The target is a DUF3135 domain-containing protein from Marinobacter sp.

Target sequence: MADEKQEKHNFHAVIPWHKLEKHFRKMEKAVIAKLRRAKDDTDFRFCQGQLDLLDKLMNLPEALTLAEEDDKEKGS

Starting antibody Fv, numbered sequentially along each chain: VH: QVQLVQSGAEVKKPGASVKVSCKAFGYTFTAYDIHWVRQAPGQGLEWVGWIDATDGETNYAQKFQGRVTMTRDTSISTAYMELSRLRSDDTAVYYCARDLFPLIGIAIWGQGTMVTVSS VL: DIQMTQSPSSVSASVGDRVTIACRASESVENLLNWYQQRPGKAPQLLIYAARLLHSGVPSRFSGSGSGTDFTLTINSLQPEDFATYYCQQSDKDPFTFGGGTKLEIK

A model of the two together, with the target as the first chain:
Amino acid sequence: MADEKQEKHNFHAVIPWHKLEKHFRKMEKAVIAKLRRAKDDTDFRFCQGQLDLLDKLMNLPEALTLAEEDDKEKGS
Amino acid sequence: QVQLVQSGAEVKKPGASVKVSCKAFGYTFTAYDIHWVRQAPGQGLEWVGWIDATDGETNYAQKFQGRVTMTRDTSISTAYMELSRLRSDDTAVYYCARDLFPLIGIAIWGQGTMVTVSS
Amino acid sequence: DIQMTQSPSSVSASVGDRVTIACRASESVENLLNWYQQRPGKAPQLLIYAARLLHSGVPSRFSGSGSGTDFTLTINSLQPEDFATYYCQQSDKDPFTFGGGTKLEIK
Repeated sequence: MADEKQEKHNFHAVIPWHKLEKHFRKMEKAVIAKLRRAKDDTDFRFCQGQLDLLDKLMNLPEALTLAEEDDKEKGS
Repeated sequence: QVQLVQSGAEVKKPGASVKVSCKAFGYTFTAYDIHWVRQAPGQGLEWVGWIDATDGETNYAQKFQGRVTMTRDTSISTAYMELSRLRSDDTAVYYCARDLFPLIGIAIWGQGTMVTVSS
Repeated sequence: DIQMTQSPSSVSASVGDRVTIACRASESVENLLNWYQQRPGKAPQLLIYAARLLHSGVPSRFSGSGSGTDFTLTINSLQPEDFATYYCQQSDKDPFTFGGGTKLEIK
């Protein structure tokens, strides 16, 4: 059963991590497909930059947890 | 700091089983696969298999099919490898390691676990 | 299974030398070839992924080249800490096979 509140806020209030992670994985697979057949240095380095960024995105839950713990320690 | 920490050395008799643990720190455990790689004394590296930390799906090298079982417990960010019906040629250091990206290098290695199989 | 053949199996060199290590796959792995360094008593460490991309923190004296079946690791201006065993590995198809290794020794 769909919640009426959920319909009004679906776009930007509730995106479960597993859906974001799945989307990041699709982007990652696309970058790796380009990297498999890359021939010039520009393409290699562009793919490397995209993969490095996606790695940071994959680790957002851990990174945000550590940031909250660090803020609590400073606040004490 | 991203880190994999393995259980301690094991001494086993032929026919026994061994289960090695691998605890992950400093990253989102379910975002990456865990590979297991072994190295017999004085020998090269041999890939054993991987486990998908998200859903527990596994893929084993055919040489180990039927003797190896890889599992994980996401609540404690820990992967396991169990090898049964041990023989003396299973004597090796067993590494767990996290991939960098799918189908791309193995970037983070545990310290290794020595498993010695002797009578 | 894709067989990975490294050559030479060992090499002696002096600090400051340029060293090359070859790796051949029994079938094309496109660019999905990685290089590892292993010092005695230590776990392997990733040096290069996707044939030529340096892993974070790896010195620029390391470089990789090749694609398909033939790959080369080059170490320019060899340093004392570079004396180790080097492995290639394909990550195109399961099982992700390693080469036999190349031991780099001080001359």

All structures and binding outcomes here are computed rather than measured.

The first candidate carries heavy-chain A31N in CDR-H1, where the alanine's backbone hydrogen-bonds to target R25. It is predicted to bind better than the starting design and becomes the reference, the design that later candidates build on and are compared with. Asparagine keeps that bond, rests against target M58 and hydrogen-bonds to its backbone. The gain probably comes from reaching a partner that alanine cannot.

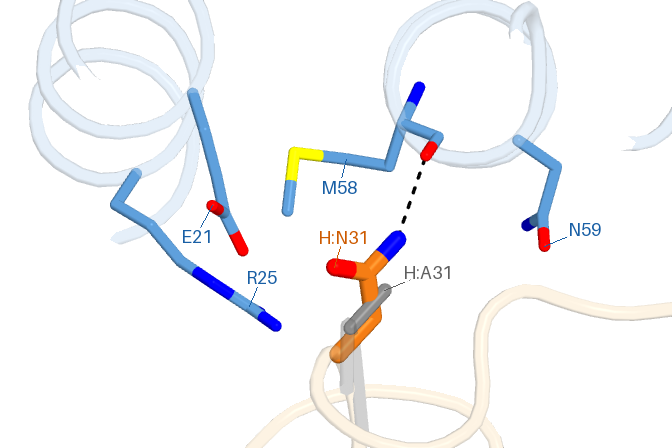
Heavy-chain A31N, with the old side chain in gray, the new one in orange and target E21, R25, M58 and N59 in blue. Here and below, any dashes link polar atoms that lie close in one sampled model; the description keeps to bonds found in a majority of the models.

Heavy-chain I104L in CDR-H3 comes paired with light-chain N31D in CDR-L1. The isoleucine grazes target I32 and L35. The asparagine hydrogen-bonds to the backbone of target L35, R36 and A38 and lies against R36 and F44. Predicted binding is far worse, and no reliable pose emerges. Aspartate's side chain cannot donate hydrogen bonds to backbone carbonyls, a plausible cause, though the two edits are not separated.

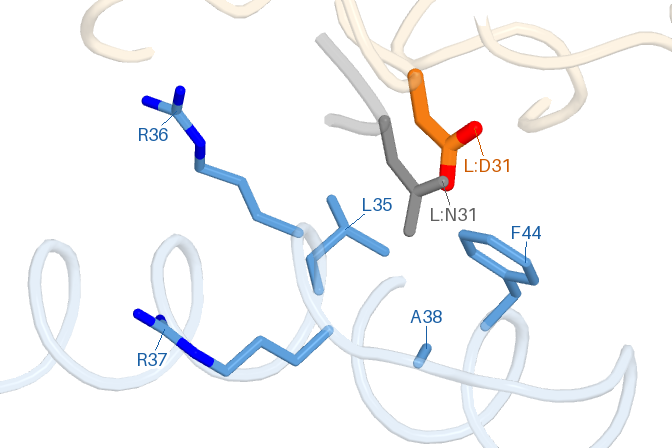
Light-chain N31D with target L35, R36, A38 and F44.

Heavy-chain L103A shortens a CDR-H3 leucine that only brushes target R36. The candidate performs about the same in silico and is not kept. Alanine has no lasting contact, while heavy-chain I104 settles against target I32. The leucine seems to contribute little.

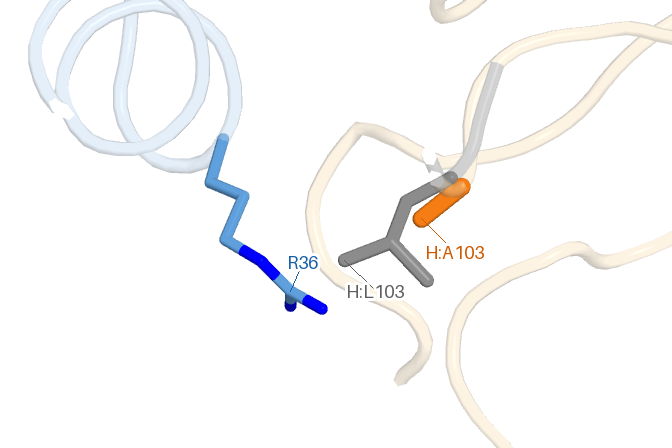
Heavy-chain L103A with target R36.

Light-chain N31F puts an aromatic ring in place of the amide that bonds to the backbone of target L35, R36 and A38. This edit is predicted to destabilize the complex severely. The antibody cannot be placed with confidence, but lost hydrogen bonds and added bulk are both likely causes.

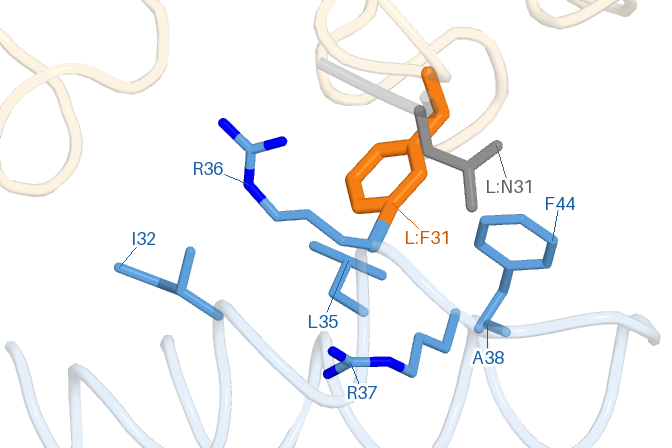
Light-chain N31F with target I32, L35, R36, A38 and F44.

Heavy-chain T28I and T30F change CDR-H1 together. The first threonine bonds through its backbone to target N59, and the second lightly touches target E21. The pair underperforms by a wide margin in silico. Isoleucine keeps the bond and adds packing against target N59 and P61, while phenylalanine finds no steady partner. Light-chain N31 loses its backbone-to-backbone bond with target R36, so the larger side chains may shift the antibody's overall seating.

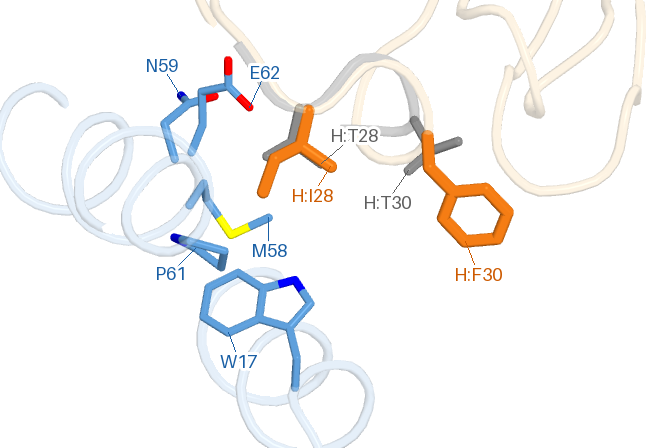
Heavy-chain T28I and T30F with target W17, M58, N59, P61 and E62.

Heavy-chain Y32N and light-chain Y49R replace two tyrosines. The first, in CDR-H1, hydrogen-bonds to target D55 and N59, and the second, in the framework, to target Q48. The candidate is predicted to bind much worse and yields no dependable structure. Asparagine may be too short, or arginine's charge poorly placed, but neither edit can be singled out.

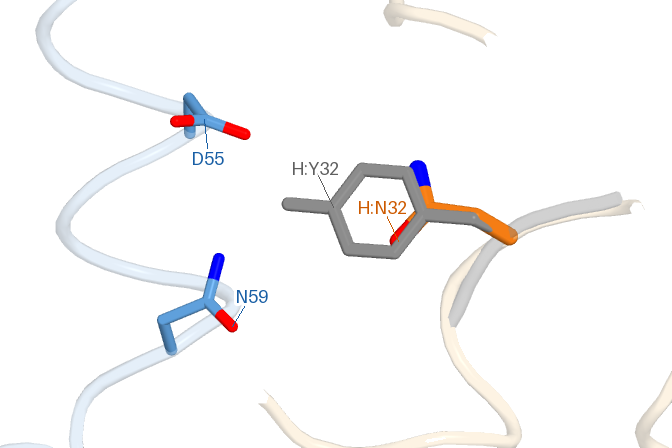
Heavy-chain Y32N laid onto the reference pose, with target D55 and N59.

The next candidate combines heavy-chain T30Y with light-chain L53N. The threonine skims target E21, whereas the CDR-L2 leucine nestles against target L35, F44 and Q48. A large destabilization is predicted, with the pose left uncertain. A polar amide probably suits this mostly hydrophobic patch poorly, although the tyrosine could also be responsible.

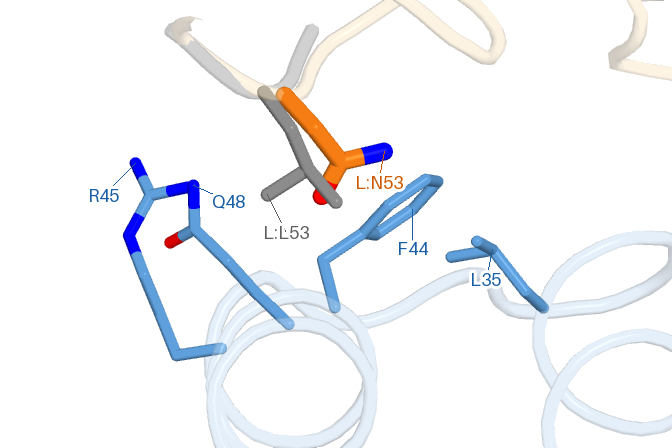
Light-chain L53N laid onto the reference pose, with target L35, F44, R45 and Q48.

Light-chain R52M replaces a CDR-L2 arginine that forms a salt bridge with target D41 and leans on target F44. It underperforms the reference in silico. Methionine preserves the F44 contact but has no charge to pair with D41, and heavy-chain T28 loses its bond to target N59. Packing alone apparently does not replace what arginine offers.

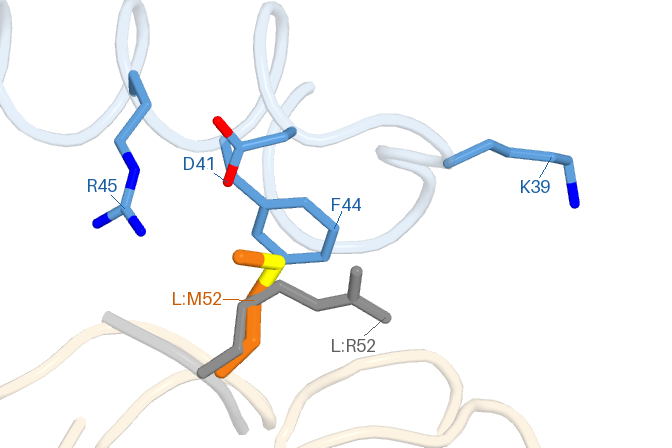
Light-chain R52M with target K39, D41, F44 and R45.

Heavy-chain F101H is tested with light-chain N31A. The CDR-H3 phenylalanine sits against target L51 and D55, and the asparagine holds the target backbone around R36. Together the edits are predicted to bind far worse. No trustworthy pose is available, so the cause could be the more polar ring, the missing amide or both.

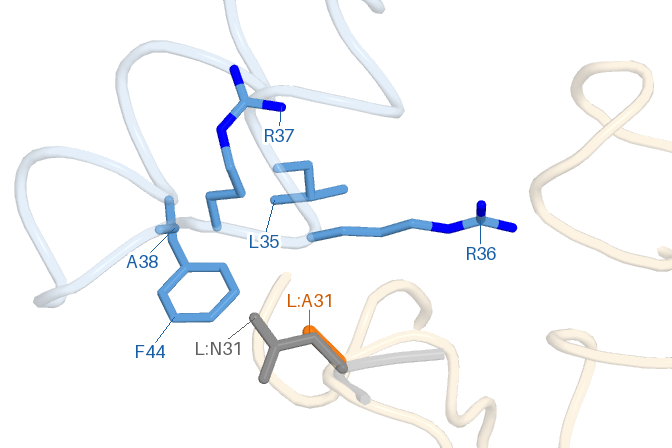
Light-chain N31A with target L35, R36, A38 and F44.

Heavy-chain N31Y alters the asparagine introduced earlier, which bonds to target R25 and M58. In silico, it underperforms heavily. Tyrosine hydrogen-bonds to target W17 and contacts E21 and M58, but both earlier bonds disappear, as does the backbone-to-backbone bond between light-chain N31 and target R36. The ring may be too large to fit without disturbing the rest of the interface.

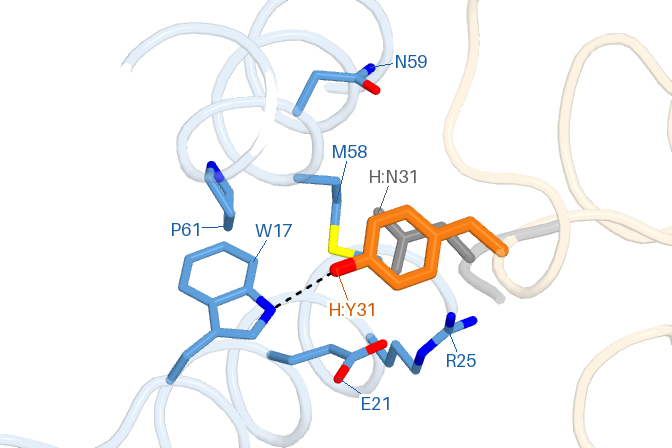
Heavy-chain N31Y with target W17, E21, R25 and M58.

With the reference still carrying only heavy-chain A31N, heavy-chain P102H replaces a CDR-H3 proline lying against target E28 and I32. The edit is predicted to stabilize the complex and is carried forward. Histidine itself makes only glancing contact with those residues, but heavy-chain T30 gains a backbone bond to target R25, and heavy-chain I104 packs against target I32. Removing proline's backbone constraint may let the loop settle more favorably.

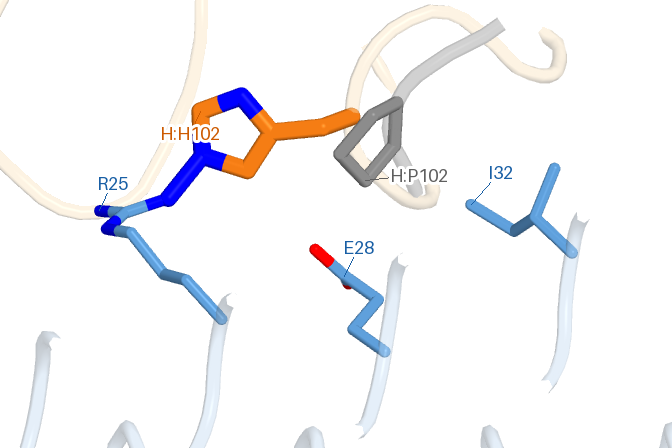
Heavy-chain P102H with target R25, E28 and I32.

Light-chain L53F enlarges the side chain that meets target L35, F44 and Q48. The candidate is predicted to bind far worse than the new reference, and its pose is unresolved. Taken with the candidate containing light-chain L53N, this suggests that the patch needs leucine's size and shape as well as its hydrophobicity.

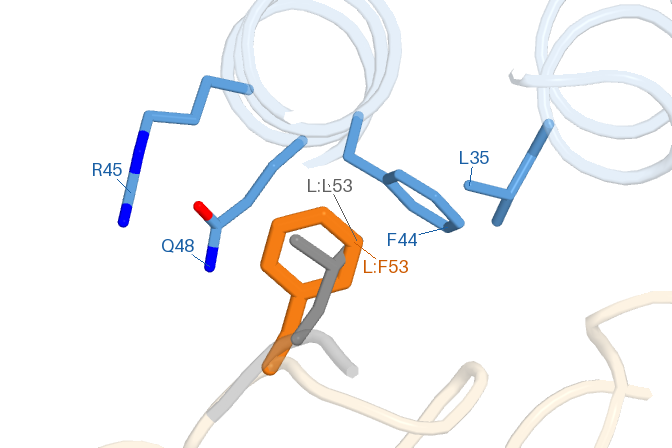
Light-chain L53F with target L35, F44, R45 and Q48.

Heavy-chain Y32H exchanges the tyrosine bonded to target D55 and N59 for a smaller polar ring. Predicted binding is essentially unchanged, so the reference stays. Histidine retains only the D55 bond. Heavy-chain T28, T54 and F101 gain contacts with target N59, R25 and D52, respectively, while light-chain L53 loses touch with target L35. These changes may cancel out.

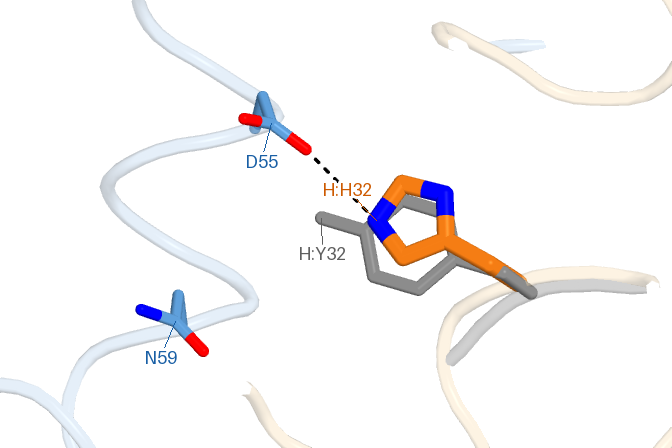
Heavy-chain Y32H with target D55 and N59.

Heavy-chain D33Y in CDR-H1 and light-chain D94E in CDR-L3 replace aspartates that have no persistent target contact. This candidate outperforms the reference in silico, and both edits are kept. Tyrosine just reaches target R25, and glutamate has no steady partner. Elsewhere, R25 trades its bond to heavy-chain T30 for a salt bridge with heavy-chain D52 and a hydrogen bond with heavy-chain T54. Heavy-chain H102 also gains a backbone bond to target E28. The benefit therefore looks indirect, and it cannot be assigned to either edit alone.

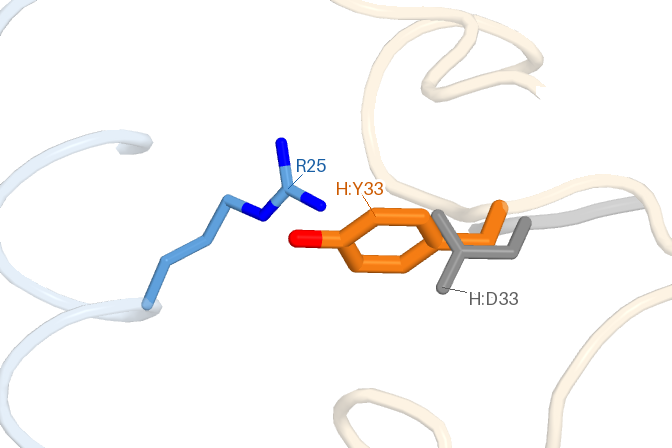
Heavy-chain D33Y with target R25.

Heavy-chain H102N and light-chain N31V change the histidine that engages target E28 and the asparagine that bonds to target L35, R36 and A38. The combination is predicted to bind worse. The new heavy-chain asparagine bonds to the backbone of target R25 and touches K29. Valine keeps only the packing against target F44, and light-chain D92 loses a backbone bond to target R36. The losses around R36 probably outweigh any gain, though neither edit is tested alone.

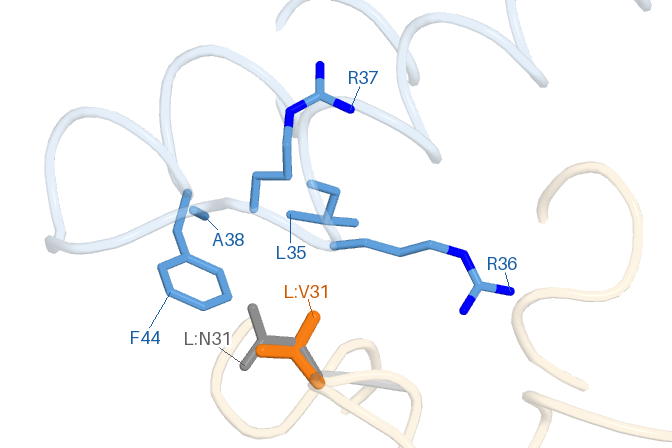
Light-chain N31V with target L35, R36, A38 and F44.

Heavy-chain G26K, at a CDR-H1 glycine that grazes target E62, accompanies light-chain N31M, at the asparagine bonded to the target backbone around R36. The pair is predicted to destabilize the complex greatly. Lysine still hardly engages E62. Methionine preserves the backbone-to-backbone bond and the packing against target R36 and F44, which points to the missing side-chain hydrogen bonds, without ruling out a cost from lysine.

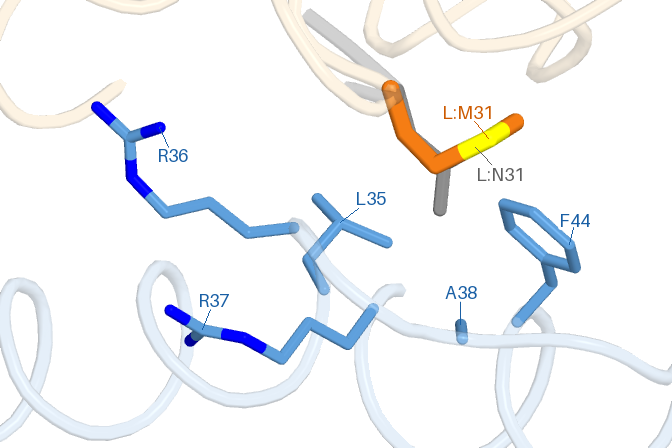
Light-chain N31M with target L35, R36, A38 and F44.

Heavy-chain Y32H returns on the current reference, where the tyrosine bonds to target D55 and N59 and also packs against N59. The result is again level in silico, and tyrosine is retained. Histidine now only brushes target R25 and D55, so the contacts do not explain why predicted binding holds up.

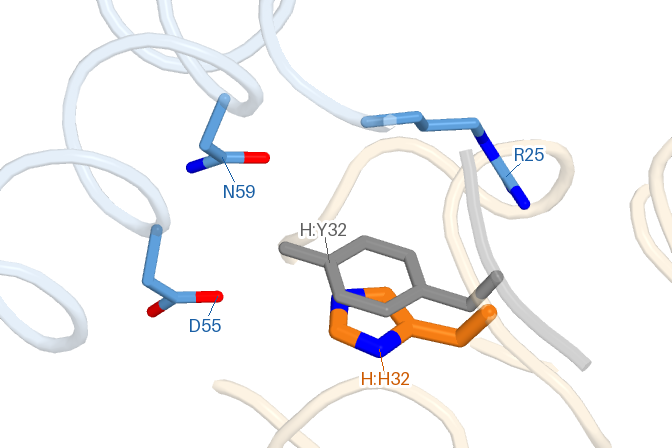
Heavy-chain Y32H with target R25, D55 and N59.

Light-chain N31G removes the side chain that bonds to target L35, R36 and A38 and rests on F44. Much worse binding is predicted. Only the backbone-to-backbone bond with R36 survives. Because this lone edit adds no bulk, it suggests that the asparagine's own interactions matter, although glycine may also loosen the loop.

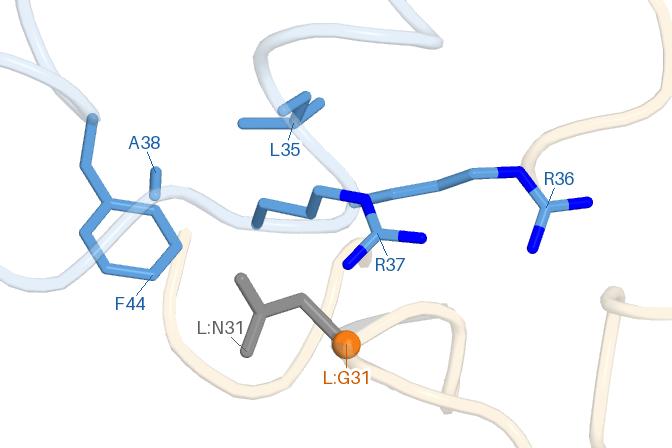
Light-chain N31G with target L35, R36, A38 and F44.

The best design overall carries heavy-chain A31N, D33Y and P102H with light-chain D94E. It is predicted to bind far better than the starting design, with moderate confidence in its modelled interface.

Its sequence is: VH: QVQLVQSGAEVKKPGASVKVSCKAFGYTFTNYYIHWVRQAPGQGLEWVGWIDATDGETNYAQKFQGRVTMTRDTSISTAYMELSRLRSDDTAVYYCARDLFHLIGIAIWGQGTMVTVSS VL: DIQMTQSPSSVSASVGDRVTIACRASESVENLLNWYQQRPGKAPQLLIYAARLLHSGVPSRFSGSGSGTDFTLTINSLQPEDFATYYCQQSDKEPFTFGGGTKLEIK

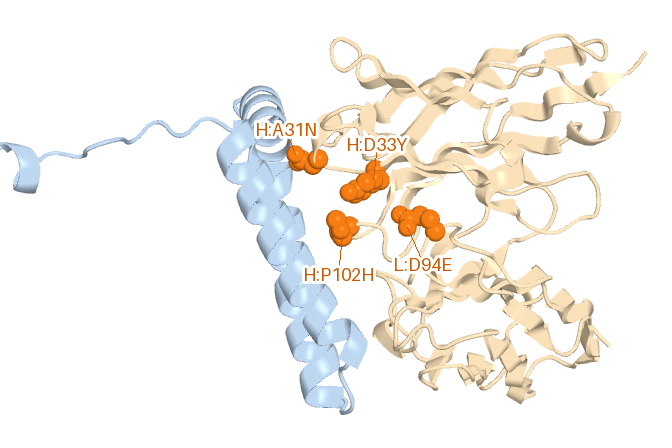
The whole final complex, with the target in pale blue, the antibody in pale orange and side chains that differ from the start as orange spheres.

Against this target, the predictions most consistently favor asparagine at light-chain position 31, where a small, neutral amide bonds to the target backbone as a helix gives way to a loop. Every candidate replacing it underperforms in silico. Around it, acidic light-chain E30 and D92 pair with target R36. Light-chain position 53 favors a medium-sized hydrophobic leucine against target L35 and F44. At light-chain position 52, arginine is preferred to methionine, although its salt bridge is absent from the final model.

On the heavy chain, the predictions favor a compact hydrogen-bonding asparagine at position 31, tyrosine or histidine at 32, and histidine over proline at 102. Heavy-chain F101 and I104 supply hydrophobic packing, while L103 appears dispensable. Heavy-chain Y33 and light-chain E94 are favored as a pair, with heavy-chain D52 and T54 holding target R25. The changes to avoid are larger aromatic rings at position 31 of either chain or at light-chain position 53, possibly added bulk at heavy-chain positions 28 and 30, and edits that give up the hydrogen bonds around target R36 for extra packing elsewhere.